The target was an S8 family peptidase from Weissella, a relative of the subtilisins; the sequence used may be a single domain of the enzyme. The site combined helical surface near the end of the chain with neighbouring strands and loops, and the binder was a 67-residue miniprotein. No experiment stands behind the structures or outcomes described here; all are computed predictions.

Target sequence: MSPQKNIHYQPTTLLLPISNNITKIVNIGIIDGGYLPHTLESSHVSKYKDFTGENNITTYNNIHASVIANILEDINPGSRLFLAKAFSENTKIATSKAIIQSIFWLIDNGVSIINISLGQYNDCNGSCALCQEIDAIIYENDVQIFVSAGNRPTKNTSKCITCPGSASNVITVGAYSKNLPLTPDEDINLSSEKTPKKPDIYAQGHLEWKSPHLYEYTPLSGTSFATPIVCGNYSRFV

Starting binder sequence: MSERYEFLLEFRSKNDNGEEIQIDLVTDDAERAMEFLIRRIKFRREQRRRGETDDDGDFERFLESLR

This is the structural model for those sequences.
Amino acid sequence: MSPQKNIHYQPTTLLLPISNNITKIVNIGIIDGGYLPHTLESSHVSKYKDFTGENNITTYNNIHASVIANILEDINPGSRLFLAKAFSENTKIATSKAIIQSIFWLIDNGVSIINISLGQYNDCNGSCALCQEIDAIIYENDVQIFVSAGNRPTKNTSKCITCPGSASNVITVGAYSKNLPLTPDEDINLSSEKTPKKPDIYAQGHLEWKSPHLYEYTPLSGTSFATPIVCGNYSRFV
Amino acid sequence: MSERYEFLLEFRSKNDNGEEIQIDLVTDDAERAMEFLIRRIKFRREQRRRGETDDDGDFERFLESLR
Repeated sequence: MSPQKNIHYQPTTLLLPISNNITKIVNIGIIDGGYLPHTLESSHVSKYKDFTGENNITTYNNIHASVIANILEDINPGSRLFLAKAFSENTKIATSKAIIQSIFWLIDNGVSIINISLGQYNDCNGSCALCQEIDAIIYENDVQIFVSAGNRPTKNTSKCITCPGSASNVITVGAYSKNLPLTPDEDINLSSEKTPKKPDIYAQGHLEWKSPHLYEYTPLSGTSFATPIVCGNYSRFV
Repeated sequence: MSERYEFLLEFRSKNDNGEEIQIDLVTDDAERAMEFLIRRIKFRREQRRRGETDDDGDFERFLESLR
């Protein structure tokens, strides 16, 4: 029985050939919200920790972090995942403290590749305390942090790349349009007016995803999903 | 059977005359895209370590660093 793919990228995506003979294990960190129980049970997952203060890594109704984990596993079968919860589904907040504590926890566990598909809409041009602290951590620890550029909340109403996507030393990822030809998606991506040197790179931000226990695919869109495509591909070449 | 990503890397800078310059790399070769990304990351971090801004017209030096 052939395994059914959980993810179909849009536009039709050209992925690197995936070999079951990957000999190198690569540690990758995720800083996101809560995770579905089946994500926590994945053979790719090494450790997980909640930094929201809720003492609960699990969610049953927010697929966001689990889709991101699935993308990383799909792109790099040699991935070993370390899952940090910094966003609370209850409060709808990811504090700067939780994000920073998550980064240090990952570094302490030997993780040098980190995916952050979180961001706040503000007037940050990379000079805020969070962005500056993340820039310093990257410089001091030689880590690579991939951050989503942020999603436009309404069409034509965007001011800048989100925080911490505005941080100078992160790799900030935007989304391609759903249809060919591949161009930055004008409906998804935030304006770079205040952060004109971001995003650094674009990848597919549209996909269809299904839970392992379901048969129907859910359409998803966002820079949140382009980010792990870049992060996962980077991890195959280091 | 195998699918490959296409990657767009945008690099925005200013030349010595203060004119905006944009460099794009579009490729379906993930190895080339990641090599380009790694070189760009190192260039930007070194530029910032030296206290330089994106406005200093380092365009040609960046292109040379990609070789």

In the starting model, the binder's first strand ran alongside target Ile201 and Tyr202, while its first helix lay across target Ile171, Tyr234 and Phe237. Every mutation was made in the binder, and each design was compared with the parent sequence, meaning the best one so far.

Mutating tyrosine 5 to histidine and leucine 8 to phenylalanine left predicted affinity about the same, and the parent sequence was kept. Binder Tyr5 had rested on target Thr13, and Leu8 on target Tyr176 and Tyr202. The new design could not be placed reliably, so its contacts were unknown.

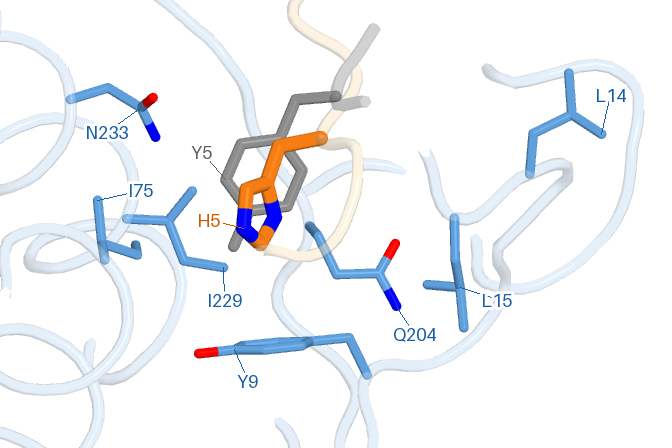
Tyrosine 5 to histidine near target Leu14, Ile75 and Ile229, with the old side chain gray, the new one orange and target residues blue. The close-ups each come from a single predicted structure, whose polar contacts are dashed; the text counts only contacts that most of the models share.

Tyrosine 5 to arginine with glutamate 20 to lysine also made little difference to the prediction and was not adopted. Binder Glu20 had only grazed target Lys197. Both mutations added positive charge, but the binding mode was too uncertain to show where either side chain went.

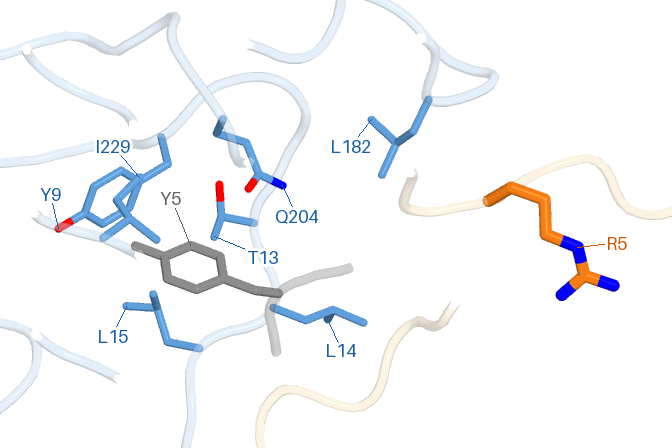
Tyrosine 5 to arginine, overlaid on the parent pose near target Thr13, Leu14 and Leu15.

Changing both glutamate 31 and arginine 45 to methionine gave a poorer predicted binder, which was set aside. Binder Glu31 had lain against target Phe237, and Arg45 had hydrogen-bonded to target Gln144. Methionine cannot donate that bond, a possible cost, although no dependable pose emerged.

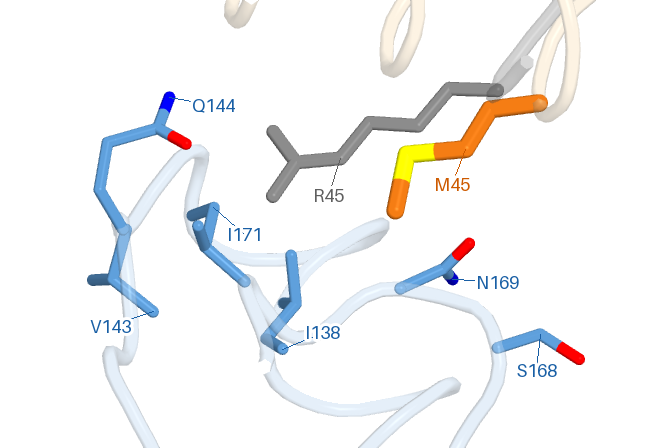
Arginine 45 to methionine, overlaid on the parent pose near target Val143, Gln144 and Asn169.

With glutamate 3 to leucine and arginine 44 to lysine, predicted affinity increased, and this design became the parent sequence. Binder Glu3 had brushed target Thr12 and Leu14, whereas Leu3 held no lasting contact. Lys44, replacing an unengaged arginine, sat near the like charge of target Lys197. Neither change explained the gain directly. The binder shifted, however, bringing its Phe7 onto target Ile229 and Val230, and this hydrophobic packing may have helped.

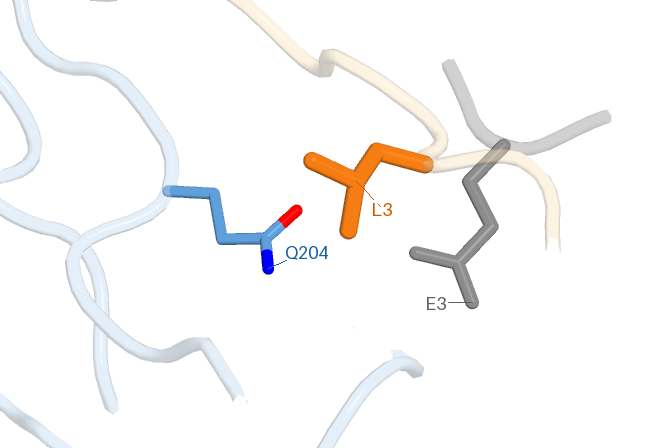
Glutamate 3 to leucine near target Gln204, with the old binder overlaid on the new pose.

Leucine 37 to aspartate, made alone, sharply decreased predicted affinity and was discarded. Binder Leu37 had packed against target Ile171, and the mutant had no reliable pose. A short, charged side chain probably suited this nonpolar patch badly, since burying a carboxylate strips away its water without supplying a partner.

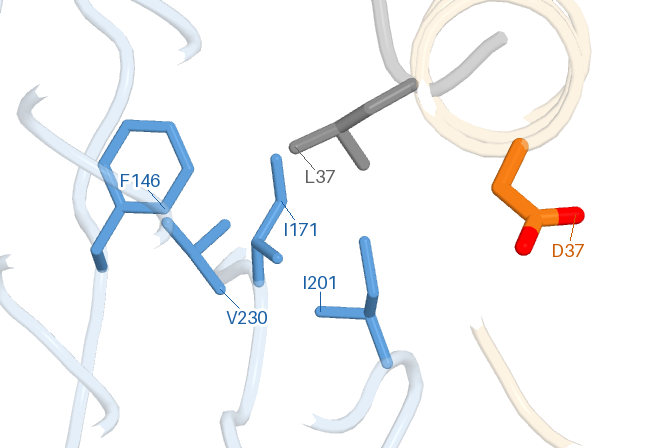
Leucine 37 to aspartate among target Phe146, Ile171, Ile201 and Val230.

The design carrying arginine 39 to methionine and arginine 45 to leucine was far inferior by the score, so the parent sequence stood. Binder Arg39 had made no persistent contact, and Arg45 had by then only skimmed target Val143 and Gln144. Those light contacts did not account for so large a drop, and the mutant's placement was unresolved.

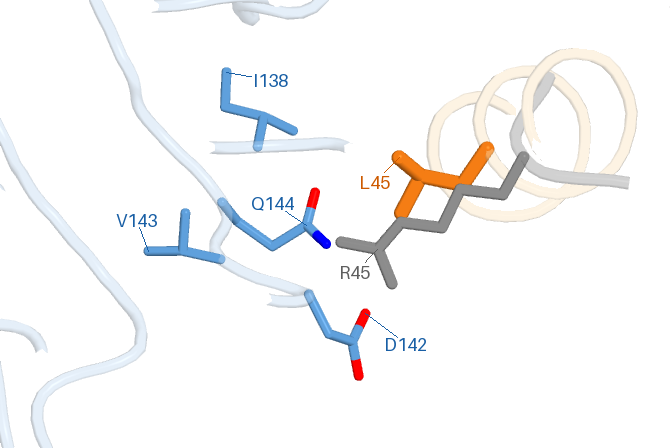
Arginine 45 to leucine near target Asp142, Val143 and Gln144.

Aspartate 54 to valine produced a better predicted binder and was carried forward. In this binder loop, Asp54 had lain against target Lys197, while Val54 settled on target Thr195. As the pose adjusted, binder Glu10 formed a salt bridge with Lys197, and the backbones of binder Val26 and Glu6 gained hydrogen bonds to target Tyr9 and Tyr176, respectively. Removing the aspartate may have freed the lysine to pair with Glu10.

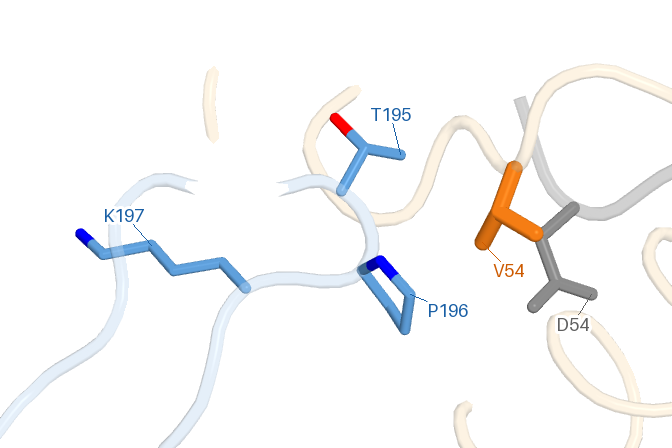
Aspartate 54 to valine beside target Thr195, Pro196 and Lys197.

Predicted affinity fell steeply with glutamate 20 to leucine and glutamate 31 to tryptophan, and neither was retained. Binder residue 20 stayed marginal, moving from target Gln4 to Pro196. Trp31 kept the glutamate's contact with target Phe237 but exchanged Ile18 for Leu16. The binder moved, its Tyr5 leaving target Ile75 and its Glu6 leaving Tyr176. The bulky indole may have displaced it, though the mutations were not tested separately.

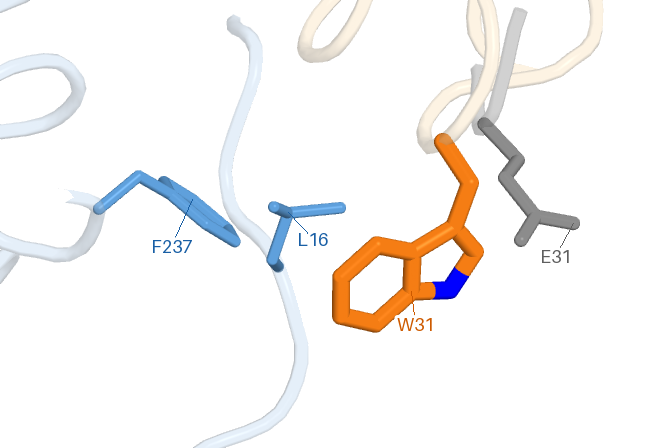
Glutamate 31 to tryptophan by target Leu16 and Phe237, with the old binder overlaid on the new pose.

Phenylalanine 7 to methionine together with methionine 34 to glutamate made a much poorer predicted binder, which was dropped. Binder Phe7 had nestled among target Ile201, Ala203, Ile229, Val230 and Asn233, and Met34 had covered target Val230, Asn233, Tyr234 and Phe237. No trustworthy pose remained. Losing the ring, placing a charge on a largely hydrophobic surface, or both could have been responsible.

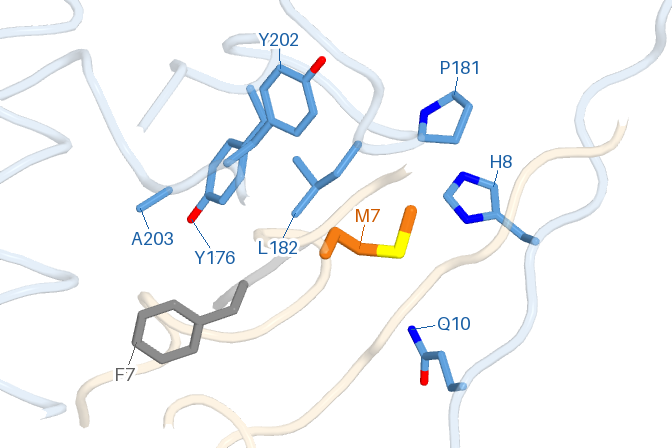
Phenylalanine 7 to methionine, overlaid on the parent pose near target Tyr176, Tyr202 and Ala203.

Glutamate 6 to isoleucine with leucine 9 to phenylalanine was superior by the score and supplied the new parent sequence. Binder Ile6 preserved the backbone hydrogen bond to target Tyr176 and the packing on Tyr176 and Leu182, while Phe9, like the leucine, met target Ile201. The partners were unchanged, but an uncharged residue at 6 and a larger one at 9 plausibly fitted them better. In the shifted pose, binder Lys44 also hydrogen-bonded to the backbone of target Ser168, although Glu10 stopped packing on target Tyr202.

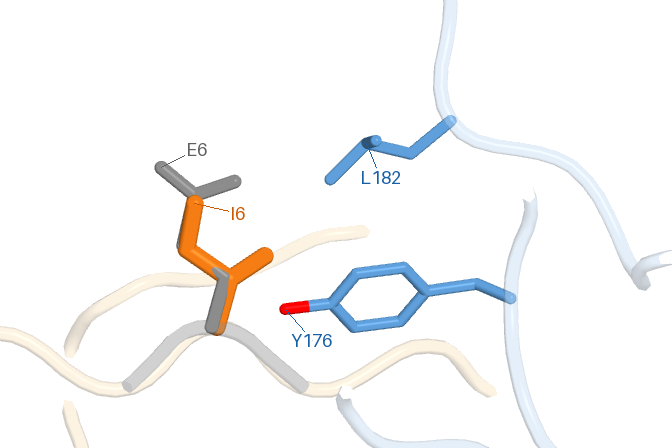
Glutamate 6 to isoleucine beside target Tyr176 and Leu182.

Replacing both leucine 3 and leucine 37 with phenylalanine greatly decreased predicted affinity, and the leucines stayed. Binder residue 3 lost its faint contact with target Leu14 to Leu16. Phe37 added target Phe146 to its partners Ile171 and Ile201, but binder Arg40 and Lys44 lost their hydrogen bonds to the backbone of target Asp200 and Ser168. The larger ring may have disturbed the seating of the helix.

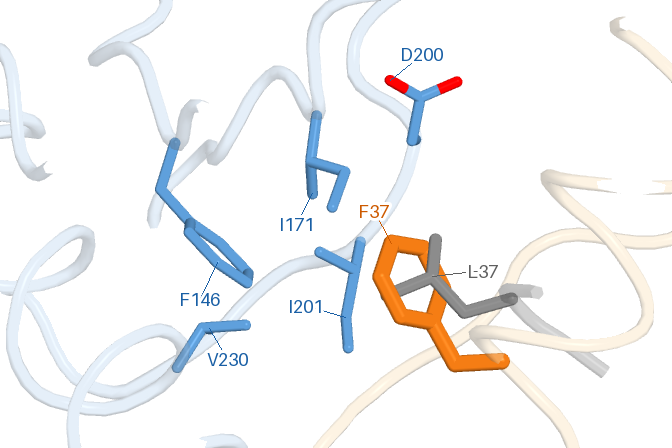
Leucine 37 to phenylalanine among target Phe146, Ile171 and Ile201.

On its own, phenylalanine 9 to valine was far inferior by the score and was rejected. Binder Val9 still touched target Ile201, but the pose changed, separating binder Leu8 from target Leu182 and breaking the salt bridge between binder Glu10 and target Lys197. New polar contacts, including binder Arg45 with target Asp142, did not compensate. Valine was probably too small to hold the strand in its former position.

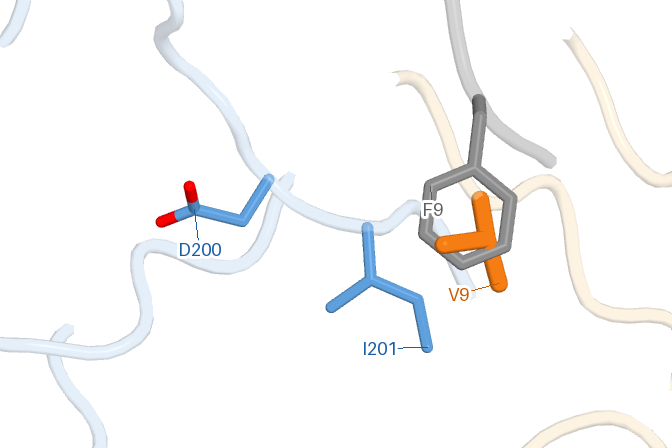
Phenylalanine 9 to valine next to target Asp200 and Ile201.

Leucine 8 to glutamine and glycine 57 to leucine together lowered predicted affinity, leaving the parent sequence in place. Binder Gln8 retained backbone pairing with target Tyr202 but gave up the leucine's packing on Tyr176, Leu182, Thr183, Pro184 and Tyr202, suggesting that a polar amide covered this patch poorly. Binder Leu57 lost the glycine's slight contact with target Lys197, and neighbouring Asp56 lost its hydrogen bond to that lysine's backbone.

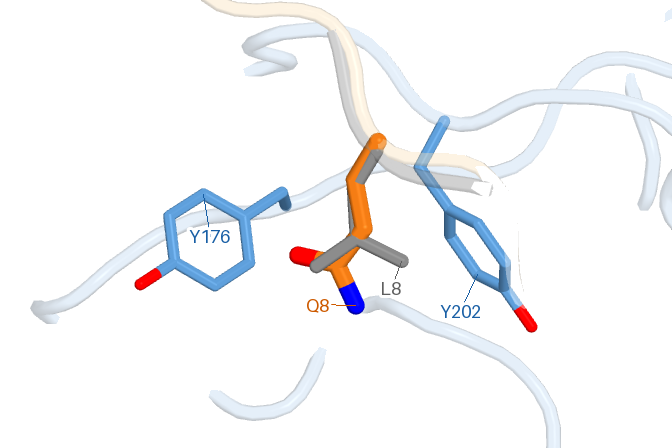
Leucine 8 to glutamine by target Tyr176 and Tyr202, with the old binder overlaid on the new pose.

A much poorer predicted binder resulted from phenylalanine 7 to tyrosine with leucine 8 to tyrosine, and it was not pursued. Binder Tyr7 kept target Ile229 and reached Ile75, but left Ile201, Ala203, Val230 and Asn233. Tyr8 held only target Tyr176 and Leu182, losing the backbone pairing with Tyr202. The added hydroxyls or bulk may have pushed the strand out of place.

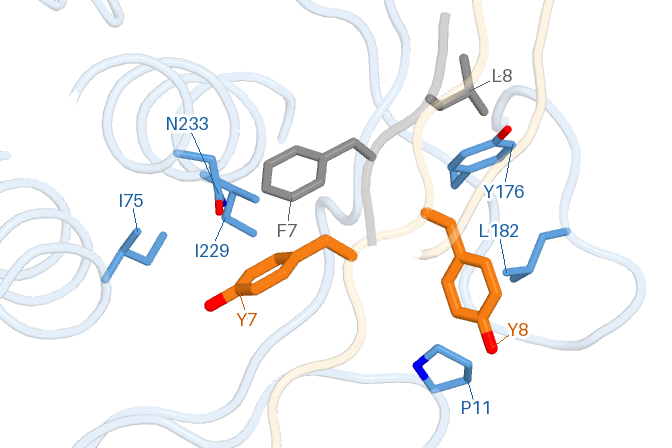
Phenylalanine 7 and leucine 8 to tyrosine near target Ile75, Tyr176, Leu182 and Ile229, with the old binder overlaid on the new pose.

Arginine 4 to asparagine plus aspartate 55 to leucine was inferior by the score and was not kept. Binder residue 4 lost a glancing contact with target Thr13, and residue 55 remained at the edge of target Thr195. These peripheral changes explained little, although binder Lys44 and Asp56 lost their hydrogen bonds to the target backbone.

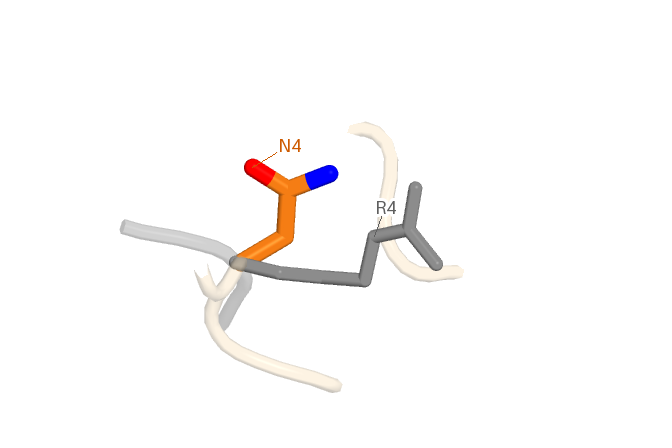
Arginine 4 to asparagine, with no target residue near enough to be drawn.

After alanine 30 to valine and arginine 40 to histidine, predicted affinity decreased, and the parent sequence was retained. Binder Val30 added target Asn233 to the alanine's contact with Phe237. His40 no longer bonded to the backbone of target Asp200, perhaps being too short, and binder Glu10 lost its hydrogen bond to target Tyr202. Either mutation could have caused the decline.

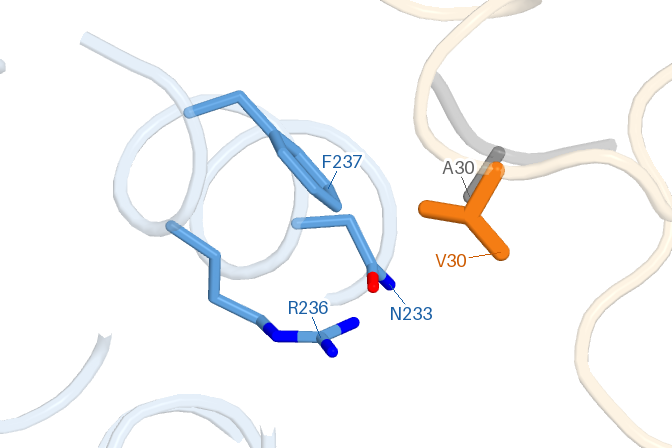
Alanine 30 to valine near target Asn233, Arg236 and Phe237.

The best design overall carried glutamate 3 to leucine, glutamate 6 to isoleucine, leucine 9 to phenylalanine, arginine 44 to lysine and aspartate 54 to valine. It was a far better predicted binder than the start, with a confidently modelled interface.

Final binder sequence: MSLRYIFLFEFRSKNDNGEEIQIDLVTDDAERAMEFLIRRIKFKREQRRRGETVDDGDFERFLESLR

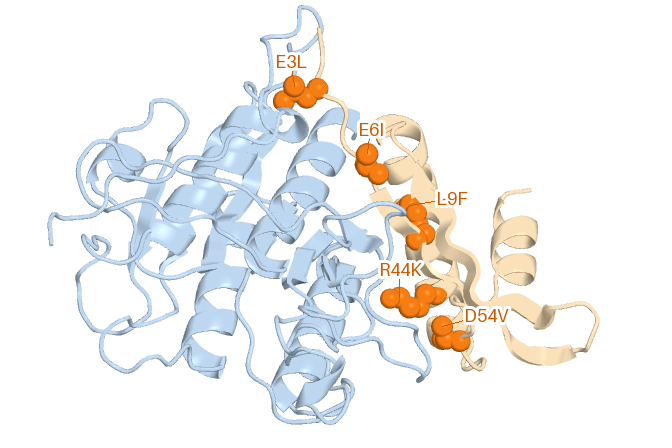
The final complex, with the target pale blue, the binder pale orange and side chains differing from the start shown as orange spheres.

For this target, the predictions favored a hydrophobic binder strand paired with the backbone of target Tyr202. Binder Ile6 and Leu8 covered the target patch around Tyr176 and Leu182, Phe7 sat against Ile229 and Val230, and Phe9 offered a large side chain to Ile201. On the binder helix, they favored medium-sized nonpolar residues, with Met34 on target Tyr234 and Phe237, and Leu37 on target Ile171 and Ile201.

Around that core, the preferred model used long polar side chains: binder Glu10 for target Lys197, Arg40 and Lys44 for Asp200, and Arg45 for Gln144. Valine was favored over aspartate at binder position 54, beside target Thr195 and Pro196. The clearest things to avoid were a negative charge at binder position 37 and a small valine at 9. On the weaker evidence of paired mutations, the predictions also disfavored polar replacements at 7, 8 and 34, large rings at 31 and 37, and the loss of arginine at 40 or 45.